# Substitutions in a nanobody designed against a Bacillaceae thioredoxin

The target, a thioredoxin from Bacillaceae: MADLNTWFEKGMTRYAYINAMNTHKENLLSIYNAFVLPDPMKDALQGMQKSRLRAIVITEDWCGDAMLNLPVFMRMADEALIDVRFIQRDKNSELMDRYLTNKAKSIPIIIFIDEKGKEIVKWGPRAPKLQQLVEERKKKLPAKDDPRYEKAFKLFADKISTLFTTDHALWEEVSLDIIKKLLTKVNVNSL

The starting binder, a nanobody (VHH): QVQLQESGGGLVQPGGSLRLSCAASGFDLDERYMRWYRQAPGEEREFVAFINIYGGTTNYADSVKGRFTISRDNGKNTLYLQMNSLKPEDTAVYFCVAANEDSGASWGQGTQVTVSS

Predicted starting complex, target first:
Amino acid sequence: MADLNTWFEKGMTRYAYINAMNTHKENLLSIYNAFVLPDPMKDALQGMQKSRLRAIVITEDWCGDAMLNLPVFMRMADEALIDVRFIQRDKNSELMDRYLTNKAKSIPIIIFIDEKGKEIVKWGPRAPKLQQLVEERKKKLPAKDDPRYEKAFKLFADKISTLFTTDHALWEEVSLDIIKKLLTKVNVNSL
Amino acid sequence: QVQLQESGGGLVQPGGSLRLSCAASGFDLDERYMRWYRQAPGEEREFVAFINIYGGTTNYADSVKGRFTISRDNGKNTLYLQMNSLKPEDTAVYFCVAANEDSGASWGQGTQVTVSS
Repeated sequence: MADLNTWFEKGMTRYAYINAMNTHKENLLSIYNAFVLPDPMKDALQGMQKSRLRAIVITEDWCGDAMLNLPVFMRMADEALIDVRFIQRDKNSELMDRYLTNKAKSIPIIIFIDEKGKEIVKWGPRAPKLQQLVEERKKKLPAKDDPRYEKAFKLFADKISTLFTTDHALWEEVSLDIIKKLLTKVNVNSL
Repeated sequence: QVQLQESGGGLVQPGGSLRLSCAASGFDLDERYMRWYRQAPGEEREFVAFINIYGGTTNYADSVKGRFTISRDNGKNTLYLQMNSLKPEDTAVYFCVAANEDSGASWGQGTQVTVSS
């Protein structure tokens, strides 16, 4: 079983991952460019810089959650000076099998490691409030064998995609959930 | 259990056409993002085409855009790849792949496509 340093070194850099994307690339970049961290969050993230955190992200470009979560996380990583590497789930089952969510291979997963490669904490695949939003909208779909299902599902998926790419409050909620998880294990001191 | 079986490969002349099929069992096509990959000997698997869960959005590798079309038939639970204007560089084993946000990739066994004069 390869250690997390080995997986980190195998991972793609941010530029390599983005260049390899076939789906959601423009939306990911749009969110990254438009997201502004709240000032108190910037202070907390800057306080994490001395921890010299690194991250391994298990993801796929077609994943709508990754389209939202990753650019938000990338802005946070910029502020905290977290070095990030990306691993495609479907080509790397050994790593994915170590990071199951309720026995499912759910993505994206962010694995935070220290400079020695020890896991500090993990985050993903989705913030609870976004999970609730998606579940509430999904409940309105007709039964899967209903002739209306395909059209209704497309409208549902389009609405979710629109919210994920336009609703800045959702971007902030993702960032709050990620930093809350980090703060369970990472001390921040005033600068 | 999710199972995928490709068919429709064969030998074809440059400029010819083939239609690959991928029969799915153990899940409905609208439960997974479906993809085609290909692999030439000694090469890594290469992305070819993608169709989303609800069938409205497709993406293609630059090398096949305008020549290949991914589609699905939910009634037959079958994914298709229509390949037109085939070139020798399209020679490969073609795999269909099913995945979603919560399930890892399930790969078919592959079907050989050979484009040779």

The site centred on Trp62, in a loop of the target, against which binder residues Tyr33, Arg35, Phe50 and Ala99 packed. The binder's third complementarity-determining region (CDR3) made backbone hydrogen bonds to target Arg89, Lys105 and Ile107. In CDR1, Asp30 and Glu31 formed salt bridges with target Lys144, and in CDR2, Tyr54 rested on target Ala157.

All structures and binding outcomes described here were computed, not measured. Residues are numbered sequentially along each chain, without an antibody numbering scheme. Each round modified the current lead, meaning the best design so far, and was judged against it.

## Round 1: D102H + S103V

When the binder carried D102H + S103V, its predicted affinity for the target rose. Both CDR3 positions kept their hydrogen bonds: residue 102 to target Ser106 and the backbone of Lys105, and residue 103, through its own backbone, to target Arg89. Elsewhere, binder Tyr54 shifted from target Ala157 to Tyr149 and Glu150.

The unchanged local contacts did not explain the gain, and neither substitution could be credited alone. Both were carried forward.

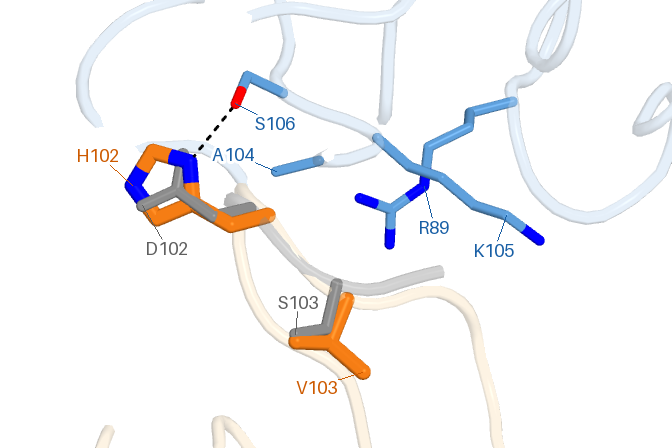
D102H + S103V beside target Arg89, Lys105 and Ser106, with old side chains in gray, new ones in orange and target residues in blue. These views use one predicted model apiece and draw its polar contacts as dashes; a bond that most other predictions lack is treated as absent in the text.

## Round 2: Y54Q

Y54Q was expected to weaken the complex greatly. In the current lead, this CDR2 tyrosine packed against target Tyr149, Glu150 and Phe153, whereas the glutamine variant could not be placed reliably on the target. A flexible, polar amide was probably a poor replacement for a broad ring on this partly aromatic helical surface. Tyr54 was retained.

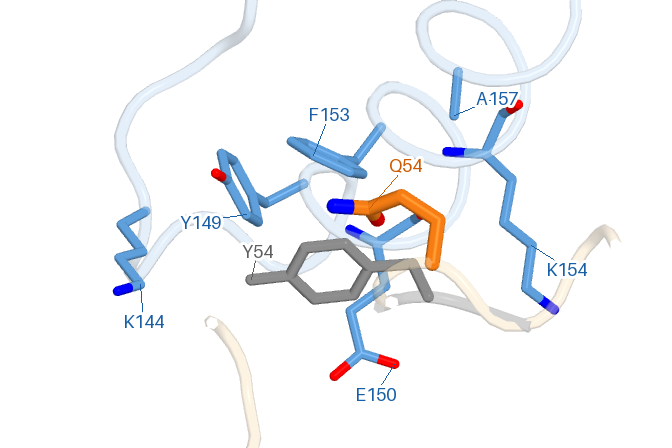
Y54Q laid onto the earlier design's pose, near target Tyr149, Glu150 and Phe153.

## Round 3: G104A

Relative to the current lead, G104A made the modelled interaction stronger. Like the glycine, the new CDR3 alanine only grazed target Arg89, Asp90 and Lys105. Binder Tyr54 lost contact with target Tyr149, and binder Glu101 lost its backbone hydrogen bond to target Arg89.

New contacts therefore did not account for the improvement. Alanine allows fewer backbone conformations than glycine and may have steadied the loop. G104A joined the lead.

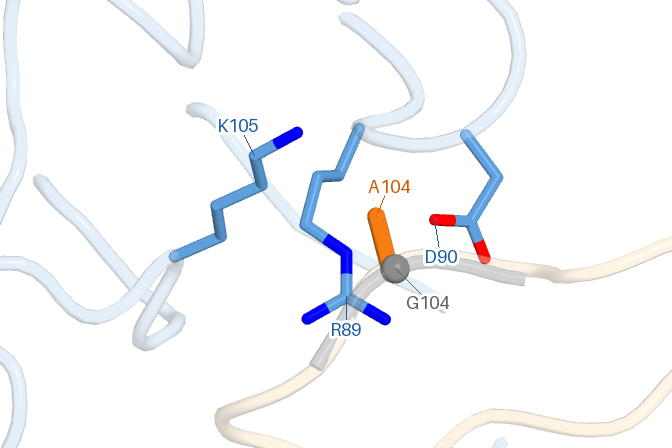
G104A beside target Arg89, Asp90 and Lys105.

## Round 4: A104L

Predicted affinity following A104L turned out far lower. Binder Ala104 had lain at the edge of target Arg89, Asp90 and Lys105, and with leucine no dependable binding arrangement emerged. Together with the previous round, this suggested room for a methyl group, but not for a bulky hydrophobic side chain, beside these charged residues. Alanine stayed.

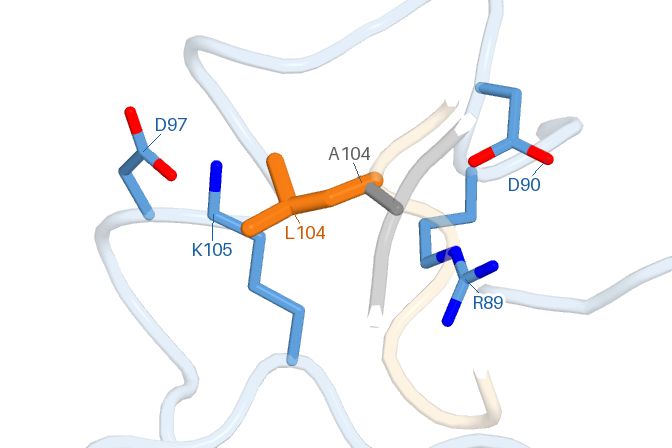
A104L laid onto the earlier design's pose, near target Arg89, Asp90, Asp97 and Lys105.

## Round 5: V103W

The binder's computed affinity following V103W, with the current lead as reference, decreased sharply. Binder Val103 had bonded to target Arg89 through its backbone, while the variant's position on the target was uncertain. Serine and valine had both supported that bond, so the much larger indole may have prevented CDR3 from seating. Val103 was kept.

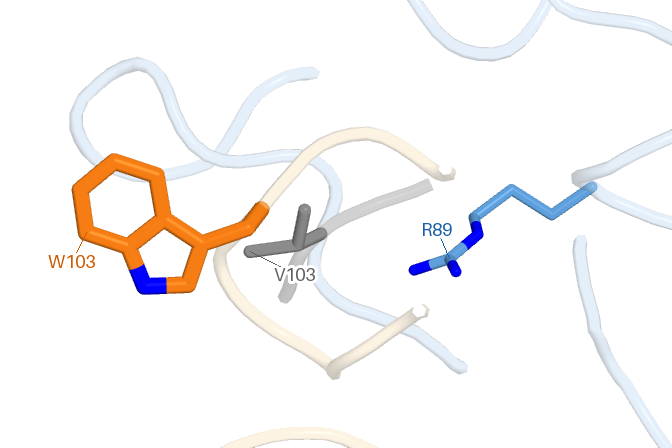
V103W beside target Arg89.

## Round 6: Y54H

Introducing Y54H gave a decline in predicted binding. In the current lead, binder Tyr54 now lay against target Phe153, Lys154 and Ala157 and hydrogen-bonded to Asp158. Histidine packed against target Tyr149 and Phe153 and lacked that bond. Its smaller, more polar ring apparently replaced tyrosine only in part, and the lead was unchanged.

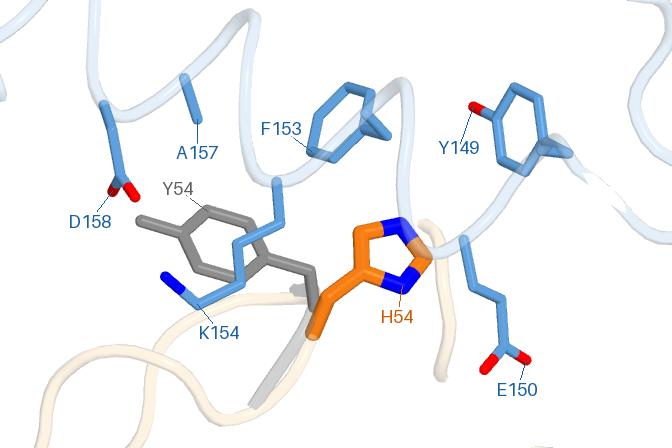
Y54H near target Tyr149, Phe153, Lys154, Ala157 and Asp158.

## Round 7: F50Y + N59L

When the binder carried F50Y + N59L, its predicted affinity fell steeply. Both original CDR2 residues had touched target Thr23, and Phe50 also met target Trp62. The variant yielded no trustworthy model of the complex.

The added hydroxyl may have crowded the tryptophan, or leucine may have suited the polar threonine less well than asparagine did. The effects could not be separated, and neither substitution was kept.

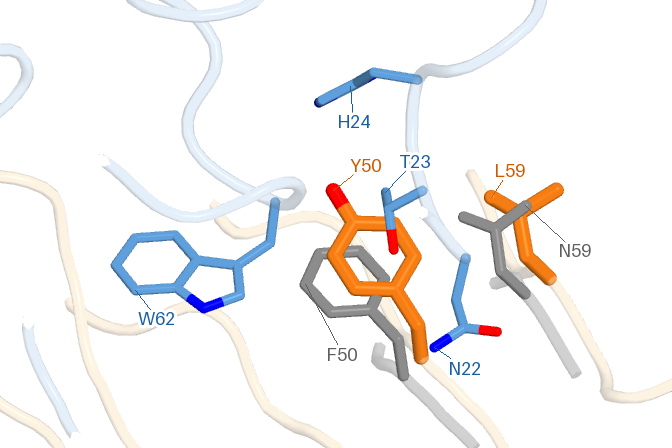
F50Y + N59L near target Asn22, Thr23, His24 and Trp62.

## Round 8: N100S + H102R

N100S + H102R was expected to leave the strength of the complex about the same. Binder Ser100 preserved the backbone hydrogen bond to target Arg89. Binder Arg102 kept the backbone pairing with target Lys105 but exchanged the bond to target Ser106 for packing against target Ala104. Binder Glu101 regained its bond to target Arg89, while binder Arg35 lost a salt bridge to target Asp90.

Backbone bonds can survive a change of side chain, which may explain the tolerance. The pair was not adopted.

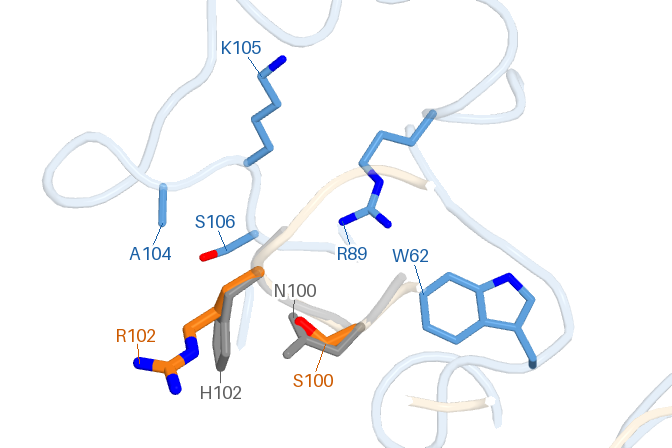
N100S + H102R near target Trp62, Arg89, Ala104, Lys105 and Ser106.

## Round 9: G56D

Relative to the current lead, G56D made the modelled interaction much weaker. Gly56 in CDR2 had only brushed target Lys154, and the aspartate variant had no reliable placement. Aspartate can pair with lysine, but here it may have been repelled by target Asp158 or strained a turn that needed glycine. The sparse contacts left the cause open, and Gly56 remained.

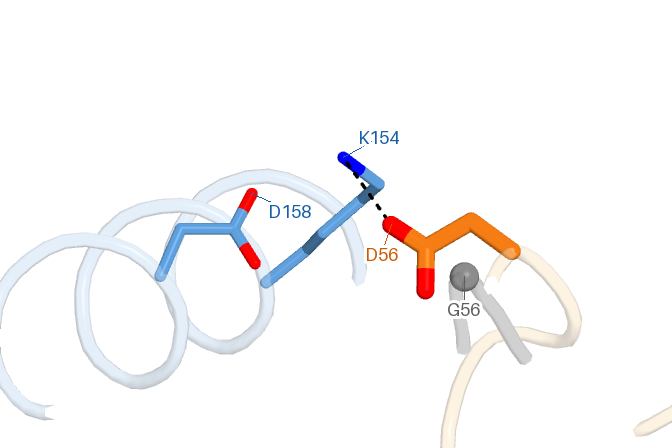
G56D near target Lys154 and Asp158.

## Round 10: R35Q

Predicted affinity following R35Q turned out essentially unchanged. Arg35 in CDR1 had packed against target Trp62 and formed a salt bridge with Asp90, whereas glutamine scarcely reached the tryptophan. Binder Asn59 gained a hydrogen bond to the backbone of target Asn22. Either this offset the losses or the arginine contributed little in this design. The lead kept Arg35.

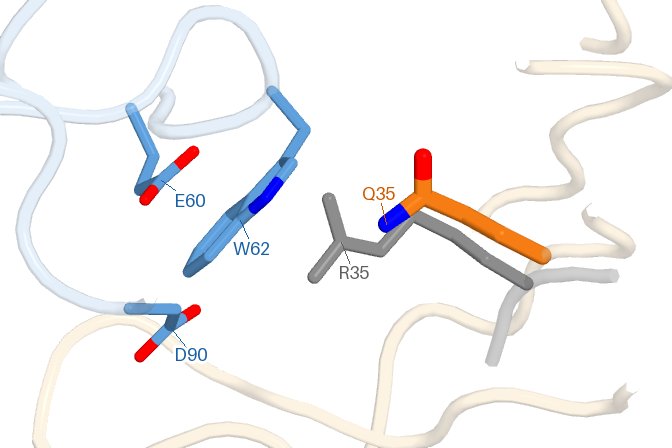
R35Q near target Glu60, Trp62 and Asp90.

## Round 11: E101Y

The binder's computed affinity following E101Y decreased greatly against the current lead. Glu101 in CDR3 had sat close to the like charge of target Asp65 while pairing backbone to backbone with target Ile107. Tyrosine removed the binder's charge at this spot, yet no convincing complex was obtained. Its ring may have disrupted the backbone pairing, outweighing any relief from repulsion. Glu101 stayed.

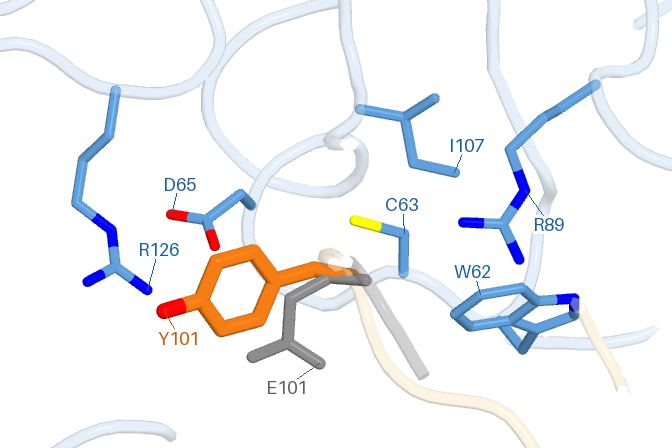
E101Y near target Trp62, Cys63, Asp65, Arg89 and Ile107.

## Round 12: Y54M + N59G

Introducing Y54M + N59G brought a decline in predicted binding. Binder Met54 lay against target Glu150, Phe153 and Lys154, without tyrosine's contact with Ala157 or its bond to Asp158. Binder Gly59 lost the contact with target Thr23. Binder Phe50 also left target Trp62, although binder Asn74 gained a hydrogen bond to target Glu150. Either substitution could have caused the decline, and both were dropped.

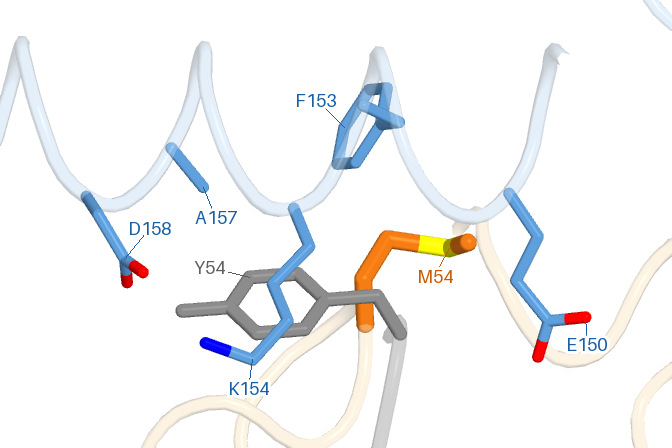
Y54M near target Glu150, Phe153, Lys154, Ala157 and Asp158.

## Round 13: Y33A

When the binder carried Y33A, its predicted affinity fell. The CDR1 alanine still touched target Trp62, but a methyl group presumably covered less of the indole than a ring had. Binder Arg35 lost its salt bridge to target Asp90, and binder Ile53 parted from target Phe153. A new bond from binder Asn74 to target Glu150 apparently did not compensate. Tyr33 was retained.

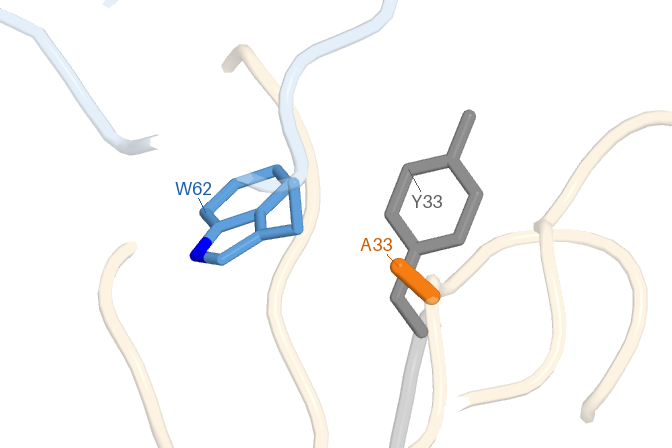
Y33A beside target Trp62.

## Round 14: A99L

A99L was expected to strengthen the complex greatly. Both alanine and leucine at this CDR3 position packed against target Trp62, but the larger side chain probably buried more of its hydrophobic surface.

The surrounding polar contacts also changed and may have contributed. Binder Arg35 switched its salt bridge from target Asp90 to Asp61 and gained a hydrogen bond to target Thr23, while binder Asn59 bonded to the backbone of target Asn22. A99L was carried forward.

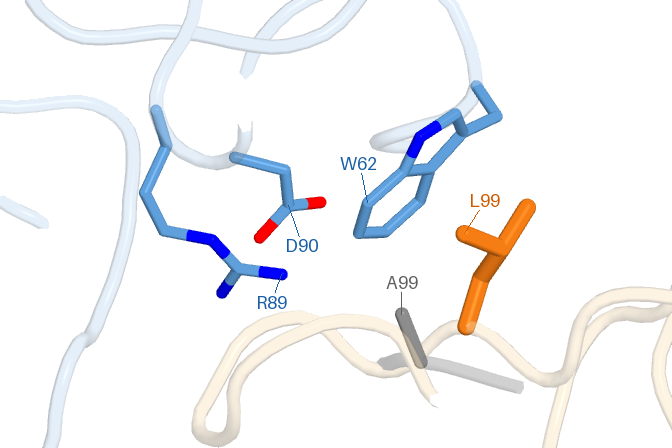
A99L near target Trp62, Arg89 and Asp90.

## Round 15: E31D

Relative to the current lead, E31D made the modelled interaction much weaker. Glu31 in CDR1 had formed a salt bridge with target Lys144, whereas aspartate made no persistent contact with the target. Binder Asn59 also lost a hydrogen bond to target Thr23. Aspartate has the same charge but is one methylene shorter, so the likely problem was reach. Glu31 was kept.

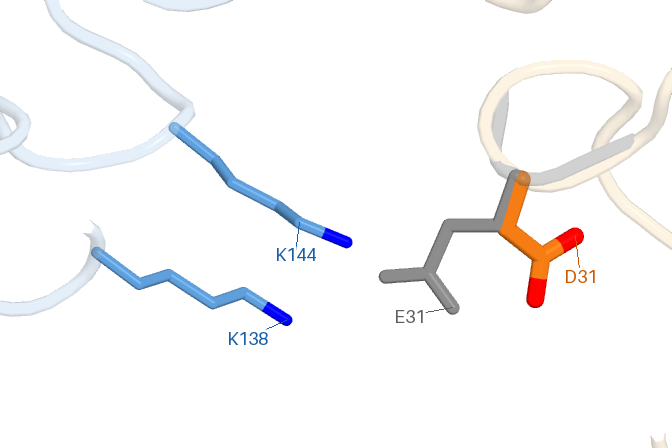
E31D near target Lys138 and Lys144.

## The final design

The best design overall carried A99L + D102H + S103V + G104A. It was predicted to bind far better than the starting nanobody, and its interface was modelled with confidence.

Its sequence: QVQLQESGGGLVQPGGSLRLSCAASGFDLDERYMRWYRQAPGEEREFVAFINIYGGTTNYADSVKGRFTISRDNGKNTLYLQMNSLKPEDTAVYFCVALNEHVAASWGQGTQVTVSS

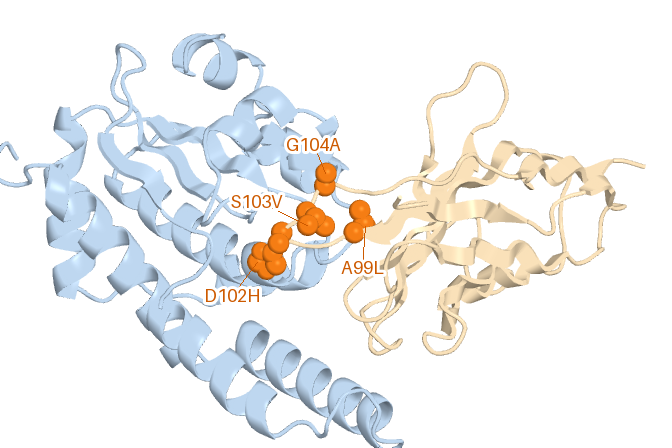
The whole final complex, with the target in pale blue, the binder in pale orange and the side chains that differ from the start as orange spheres.

## What this target wants from a binder

The predictions favored generous hydrophobic cover for target Trp62, supplied by binder Tyr33, Phe50 and Leu99. Binder Arg35 and Asn59 added polar contacts nearby, although glutamine could replace Arg35 before Leu99 was present. On the target helix bearing Phe153, tyrosine was the best residue tried at binder position 54. Target Lys144 was best met by the longer acid, glutamate, at binder position 31.

Binder residues 100 to 103 held target Arg89, Lys105 and Ile107 mainly through backbone hydrogen bonds. Here the models favored keeping Glu101, with His102 and Val103 as a pair and alanine at 104, and they tolerated serine at 100 together with arginine at 102.

The predictions argued against large rings at binder positions 101 and 103, leucine at 104, aspartate at 56, shorter side chains at 31 and 33, and the pairs F50Y + N59L and Y54M + N59G. Substantial added bulk was favored at position 99, where it faced the target's tryptophan.